Designing a nanobody against a HicB family protein

The target is a HicB family protein from Synergistota, or possibly one domain of it. Proteins of this family are best known as the antitoxins of bacterial toxin-antitoxin pairs.

Target sequence: MEKEYVYPAVLAFGYDEGRLWAANFVGLSGCWVEGEDREDVIKRAPEVLKEYLKCCIEAEWPIPGPPKADDLEAADVGEVIIVKCRI

The binder is a nanobody, a single antibody domain of 113 residues.

Starting design: QVQLQESGGGLVQAGGSLRLSCAASGNIYSLYMVGWYRQAPGKEREFVAAIFPGGVTMYADSVKGRFTISRDNAKNTVYLQMNSLKPEDTAVYYCASLSDGYWGQGTQVTVSS

Folding the sequences together gives this model.
Amino acid sequence: MEKEYVYPAVLAFGYDEGRLWAANFVGLSGCWVEGEDREDVIKRAPEVLKEYLKCCIEAEWPIPGPPKADDLEAADVGEVIIVKCRI
Amino acid sequence: QVQLQESGGGLVQAGGSLRLSCAASGNIYSLYMVGWYRQAPGKEREFVAAIFPGGVTMYADSVKGRFTISRDNAKNTVYLQMNSLKPEDTAVYYCASLSDGYWGQGTQVTVSS
Repeated sequence: MEKEYVYPAVLAFGYDEGRLWAANFVGLSGCWVEGEDREDVIKRAPEVLKEYLKCCIEAEWPIPGPPKADDLEAADVGEVIIVKCRI
Repeated sequence: QVQLQESGGGLVQAGGSLRLSCAASGNIYSLYMVGWYRQAPGKEREFVAAIFPGGVTMYADSVKGRFTISRDNAKNTVYLQMNSLKPEDTAVYYCASLSDGYWGQGTQVTVSS
């Protein structure tokens, strides 16, 4: 039985000084995706989230709940996008 | 094209150590999210360890404290250091690029009592 996971990510440009776009799943340590093209980063984000969460499950690592939108807005230097995946 | 090559397997006595390597040729992102898996005869393949961006690592409980996954970006290689090996660690070990779904061909690890 599949479960849907929905997490916000902060999408921003200028990461790594290599002029990369990145979608950073704040609160999910190590879960981010970057690339030269904004739309490509957005397109790849669901699969990155999915593979990250699958590893959390395999490792029996607790999965943090998604952060609140207000907290991201307060700390944010970029656009917030909503990313979904099913496992 | 992404090509993954495992090496470092072999025969070792219980309590010994081995270091497995997973080298990628070509795309540097192929080692961005890497998992190690293993399959013993007659059993399903199981998760061993994974490494993610920023050096974040995850381990199966059966290997925690004994195995260490690491990445050397200069060599475009991911390592699995296996210490305190037990006979139940005997398996074929595979590395996989998690973002691409590509797998290496596997390297045999045999731990004798």

Residues are numbered sequentially along each chain, with no antibody numbering scheme. Every structure and outcome here comes from a computational prediction, and none has been checked by experiment.

The site spans strands, helices and loops of the target. The strands carry Leu20, Trp32 and Glu34, while the helices contribute Arg44, Val48, Tyr52, Cys55, Cys56, Glu58 and Ala59. The loops add Asp16, Ser29, Gly30, Glu60 and Trp61.

In the starting design, the binder's CDR1 loop places Tyr32 against the target's Trp32 and Glu34, and Met33 against Val48. From CDR2, Pro53 meets the target's Trp32, while Phe52, Val56 and Met58 cover the helix around Cys55 and the neighboring loops. Framework residue Phe47 rests on the target's Glu58 and Ala59. Each candidate is built on the best design so far, called the baseline, and compared with it.

1. The predicted outcome of P53R is a large gain in binding to the target. In CDR2, Pro53 only rests against the target's Trp32. Arginine keeps that contact, forms salt bridges with Asp16 and Glu34, and lies against Gly30, with a hydrogen bond between their backbones. A long, positive side chain plausibly suits this acidic patch, and replacing proline also frees a backbone NH. The binder's Tyr29 now settles against the target's Leu20, Glu34 and Gly35 as well. This candidate becomes the baseline.

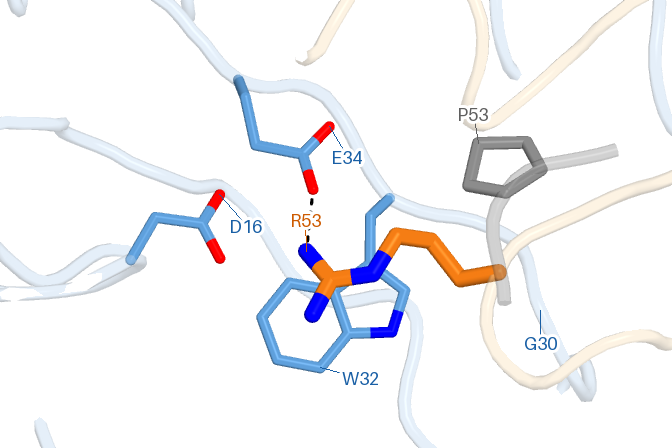
P53R beside the target's Asp16, Gly30, Trp32 and Glu34, with the old side chain in gray, the new one in orange and the target's residues in blue. The close-ups each come from a single predicted structure, whose polar contacts are dashed; the description keeps to bonds found in a majority of the models.

2. Per the model, binding after R53G/Y59G falls far below the baseline. Gly53 keeps the backbone hydrogen bond to the target's Gly30 but gives up the salt bridges and the packing against Trp32. Tyr59, also in CDR2, only grazes the target's Glu58 and Ala59, and glycine still brushes Ala59. Losing the arginine is the likelier cause, although the paired changes cannot be separated, and glycines may also loosen the loop. The baseline stands.

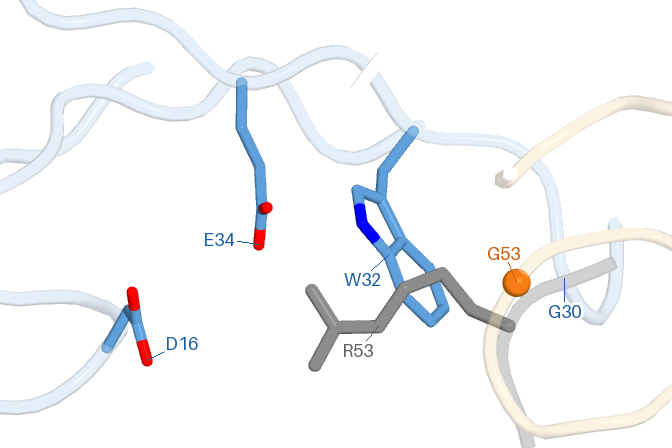
R53G with the target's Asp16, Gly30, Trp32 and Glu34.

3. According to the prediction, M58V makes the binder much worse at holding the target. Met58 of CDR2 nestles among the target's Tyr52, Cys55, Cys56, Ala59 and Trp61, a largely nonpolar group. With valine, the model cannot place the binder reliably, so there are no new contacts to inspect. A short, branched side chain probably lacks the reach to fill this space. Met58 stays.

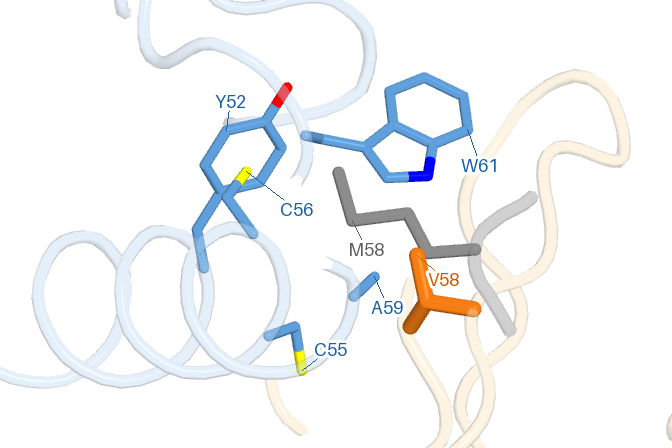
M58V with the target's Tyr52, Cys55, Cys56, Ala59 and Trp61.

4. According to the structural model, L31I/S99N increases binding to the target. Position 31 in CDR1 makes no lasting contact as either leucine or isoleucine. In CDR3, Ser99 offers only a backbone hydrogen bond to the target's Arg44. Asparagine retains it, bonds further with Arg44, and both touches Glu34 and hydrogen-bonds to its backbone. An amide can donate and accept hydrogen bonds, which makes Asn99 the more plausible source of the gain, though it is not tested alone. Both changes are carried forward.

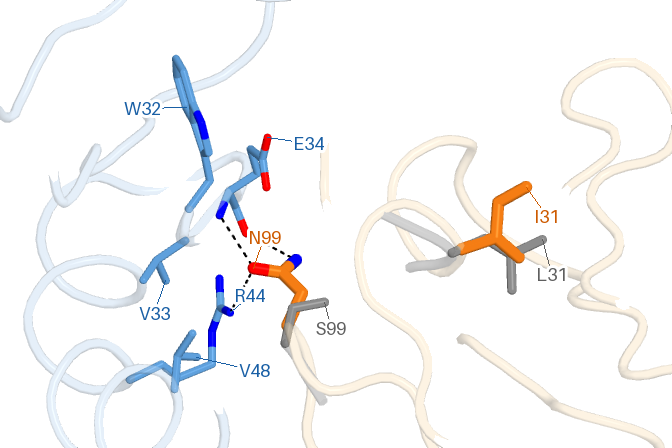
S99N and L31I with the target's Trp32, Val33, Glu34, Arg44 and Val48.

5. The expected outcome of V56L is no real change in binding to the target. Valine and leucine at this CDR2 position both lie against the target's Ser29 and Trp61. Elsewhere, the binder's Met33 picks up the target's Tyr52, while Arg53 and Asn99 lose some packing against Glu34. The extra carbon finds no new partner, which may explain why it adds nothing. The baseline keeps Val56.

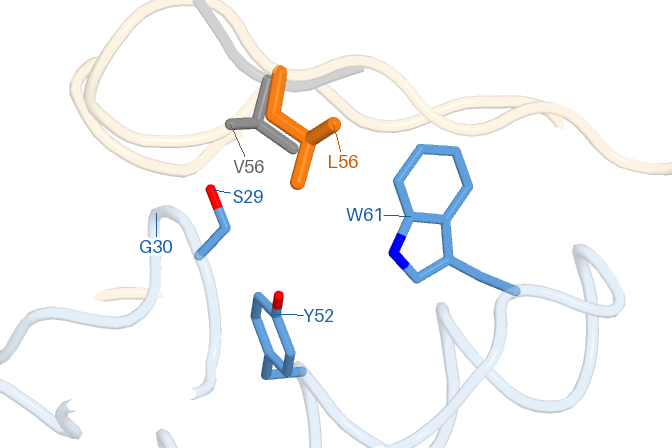
V56L with the target's Ser29, Gly30, Tyr52 and Trp61.

6. Per the model, binding after F52A drops steeply from the baseline. The ring of the binder's Phe52, in CDR2, sits against the target's Gly30, Tyr52 and Cys55. Alanine leaves only a methyl group there, and the predicted arrangement of the complex becomes uncertain. The ring likely supplies a broad nonpolar surface that a methyl cannot replace. The change is dropped.

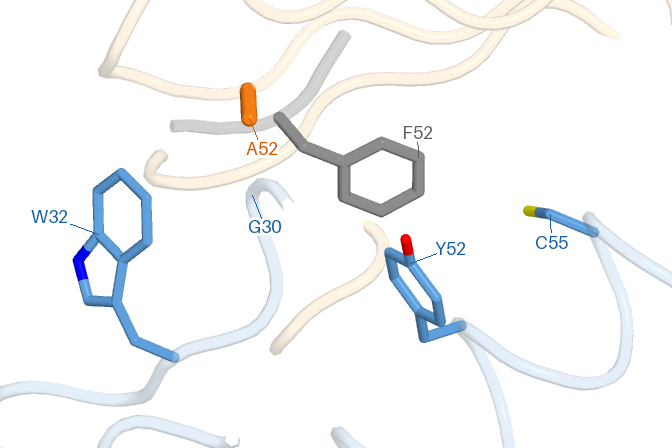
F52A with the target's Gly30, Trp32, Tyr52 and Cys55.

7. According to the prediction, Y29S/M33V leaves the binder far less able to hold the target. Both changes shorten CDR1 side chains: Tyr29 covers the target's Leu20, Glu34 and Gly35, and Met33 reaches Trp32 and Val48. The candidate yields no dependable model of the complex. Lost packing is a reasonable explanation, but the blame could lie with either position or both. Neither change is kept.

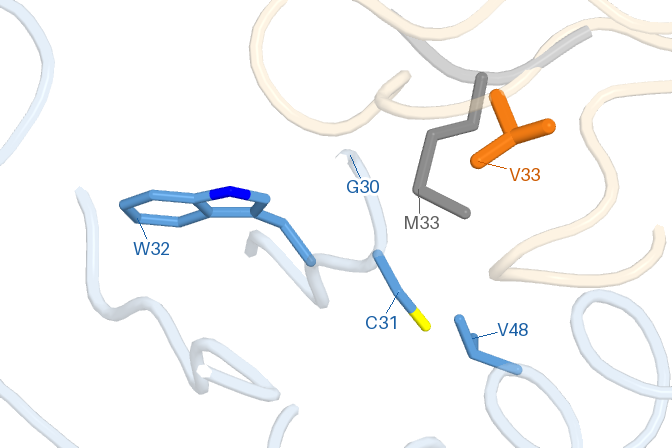
M33V, laid onto the baseline's pose, with the target's Gly30, Cys31, Trp32 and Val48.

8. According to the structural model, F52L sharply decreases binding to the target. Leucine is hydrophobic and closer in size to phenylalanine than alanine is, yet the binder again has no well-defined position. This suggests that nonpolar character alone is not enough against the target's Gly30, Tyr52 and Cys55, and that the size or flatness of the ring matters. The binder retains Phe52.

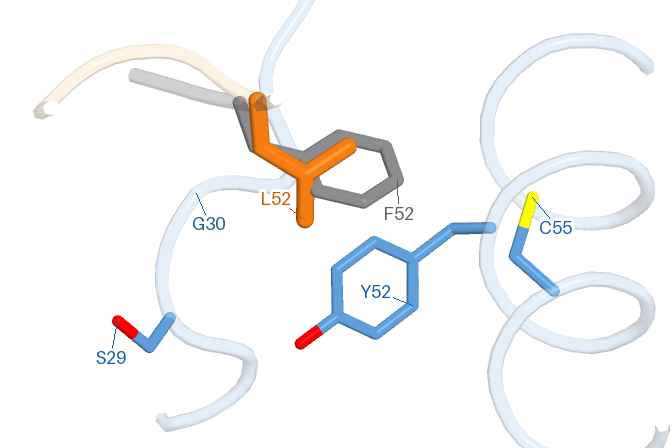
F52L with the target's Ser29, Gly30, Tyr52 and Cys55.

9. The predicted outcome of F52Y is a large loss of binding to the target. Tyrosine preserves the ring and adds only a hydroxyl, but the model cannot settle on a placement. The space by the target's Gly30, Tyr52 and Cys55 may have no room for that group, or no partner for it. Together with alanine and leucine, this points to a close fit for phenylalanine itself, which stays.

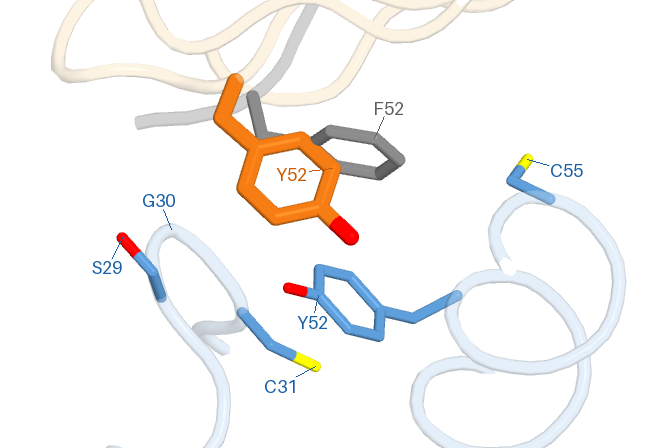
F52Y, laid onto the baseline's pose, with the target's Ser29, Gly30, Cys31, Tyr52 and Cys55.

10. Per the model, binding after M58G moves far downward. Glycine removes the whole side chain that lies between the target's helix and Trp61, and no trustworthy complex emerges. As with valine, the likely problem is an unfilled nonpolar hollow, perhaps compounded here by a more flexible backbone. The baseline is unchanged.

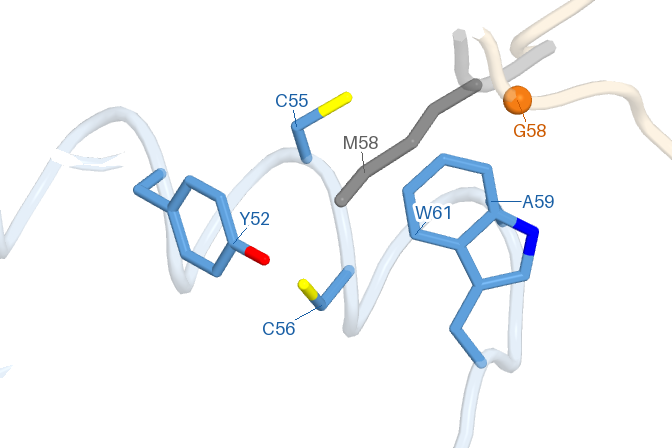
M58G with the target's Tyr52, Cys55, Cys56, Ala59 and Trp61.

11. According to the prediction, M58K greatly weakens the binder's hold on the target. Lysine is long and unbranched like methionine, but it ends in a positive charge, and the binder's placement is again in doubt. None of the target residues surrounding Met58 is acidic, so burying a charge among them would probably be costly. Length alone does not seem to suffice, and methionine is kept.

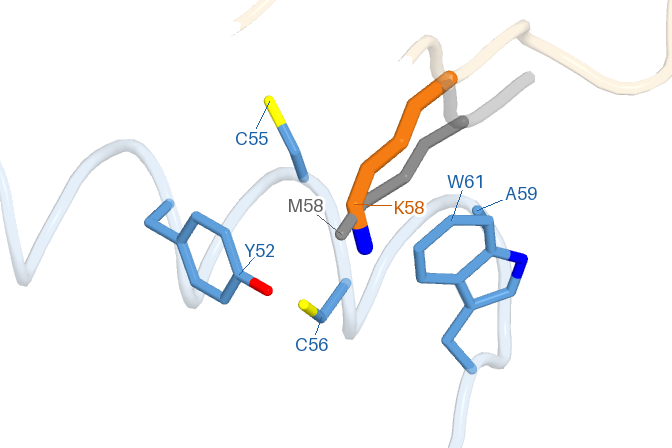
M58K with the target's Tyr52, Cys55, Cys56, Ala59 and Trp61.

12. According to the structural model, Y29L/R53Q greatly decreases binding to the target. Leu29 fails to maintain the tyrosine's contacts with the target's Leu20, Glu34 and Gly35. Gln53 still touches the target's Trp32 and hydrogen-bonds to it and to Glu34, but the salt bridges and the backbone bond to Gly30 disappear. The binder's Asn99 also loses its bond to the Glu34 backbone. Neutral hydrogen bonds may be a poor substitute for charge pairing, though the loss at position 29 could matter as much. Both changes are set aside.

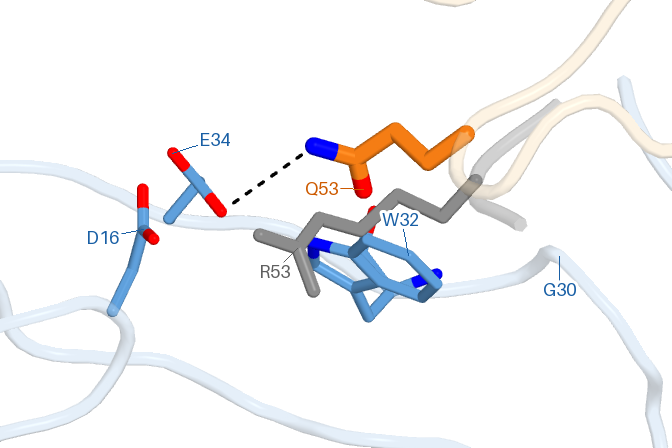
R53Q with the target's Asp16, Gly30, Trp32 and Glu34.

13. The computed outcome of M58L is a loss of binding to the target, milder than with the other replacements here. Leucine still meets the target's Cys55, Cys56, Ala59 and Trp61 but no longer reaches Tyr52, which the binder's Met33 now touches. The series suggests that position 58 needs a sizable nonpolar side chain, and that the longer, flexible methionine fits best. Met58 remains.

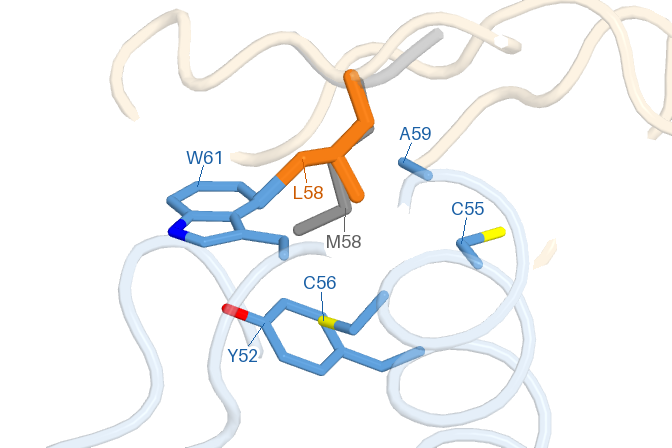
M58L with the target's Tyr52, Cys55, Cys56, Ala59 and Trp61.

14. Per the model, binding after R53F/N99S ends up far below the baseline. Phe53 preserves the packing on the target's Gly30 and Trp32, along with the backbone bond to Gly30, but cannot form salt bridges with Asp16 and Glu34. Ser99 is back to its backbone bond with the target's Arg44. Packing apparently does not make up for the missing polar contacts, although the cost cannot be divided between the changes. The baseline keeps Arg53 and Asn99.

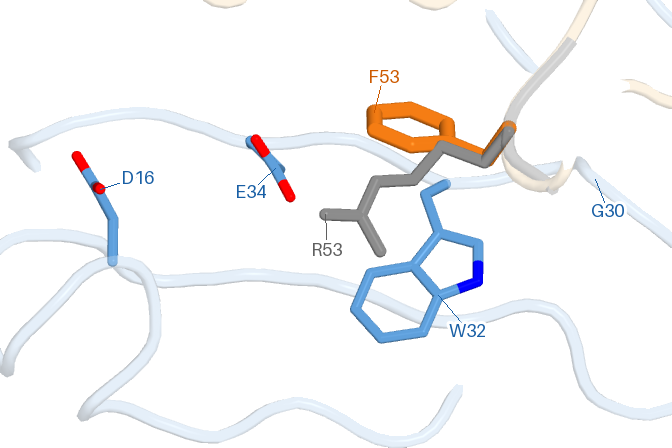
R53F with the target's Asp16, Gly30, Trp32 and Glu34.

15. According to the prediction, Y32H makes the binder better at holding the target. In the baseline, Tyr32 of CDR1 lies against the target's Glu34 and hydrogen-bonds to Asp16. Histidine keeps the packing and moves the hydrogen bond to Glu34. Its smaller ring may present a donor at a better distance from that carboxylate, but an exchange of partners does not fully explain the gain. This candidate becomes the baseline.

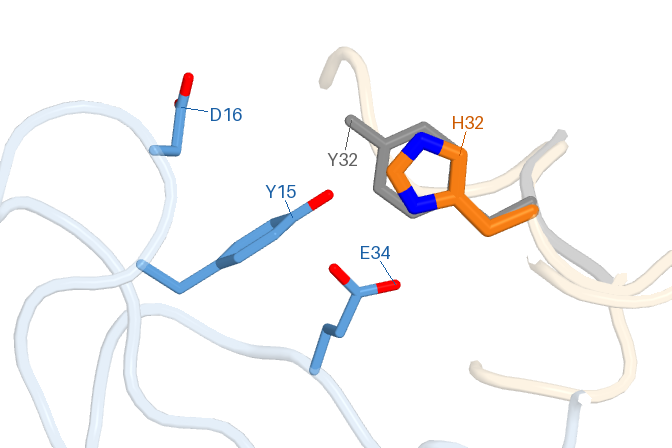
Y32H with the target's Tyr15, Asp16 and Glu34.

16. According to the structural model, Y29R decreases binding to the target. Arginine forms a salt bridge with the target's Asp16 and still touches Leu20, but gives up the tyrosine's packing on Glu34 and Gly35. The binder's Lys64 also gains a hydrogen bond to the backbone of the target's Ala59. These new polar contacts seem to be worth less than a flat ring lying along the strand. Tyr29 is retained.

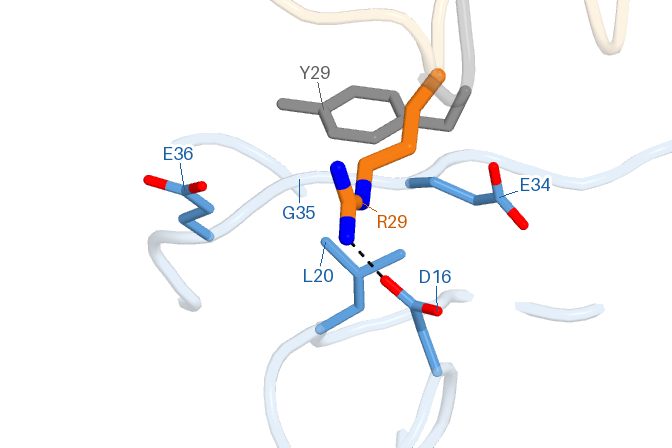
Y29R with the target's Asp16, Leu20, Glu34, Gly35 and Glu36.

The best design overall is candidate 15, which carries L31I/Y32H/P53R/S99N. It is predicted to bind far better than the starting design, and its interface is modelled with confidence.

Final design: QVQLQESGGGLVQAGGSLRLSCAASGNIYSIHMVGWYRQAPGKEREFVAAIFRGGVTMYADSVKGRFTISRDNAKNTVYLQMNSLKPEDTAVYYCASLNDGYWGQGTQVTVSS

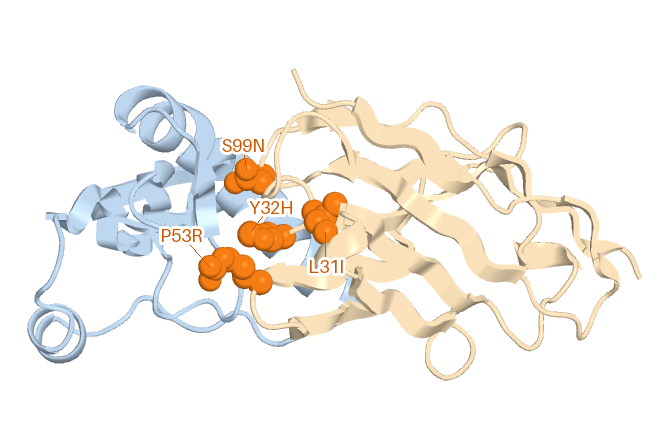
The whole final complex, with the target in pale blue, the binder in pale orange and the side chains that differ from the start as orange spheres.

For this target, the predictions favor a closely fitted nonpolar patch beside a polar network. In the patch, the binder does best with phenylalanine at 52, against the target's Gly30, Tyr52 and Cys55, and methionine at 58, between the helix and Trp61. Position 56 accepts valine or leucine. The binder's Met33 and Phe47 add packing, though neither is tested alone.

The polar network centers on the target's Glu34. Around it, the predictions favor the binder's positively charged Arg53, the hydrogen-bonding ring of His32 and the flat ring of Tyr29. They probably also favor the amide of Asn99, which links the target's Glu34 and Arg44, while the binder's unchanged Asp100 forms a salt bridge with Arg44 in the final model.

The predictions argue against shrinking the binder's Phe52 or adding a hydroxyl to it, and against a short, branched or charged residue at 58. Every candidate that replaces Arg53 also fares much worse, though always with a second change. Positive charge is not favored everywhere near the acidic patch: at position 29, a new salt bridge does not repay the loss of the ring.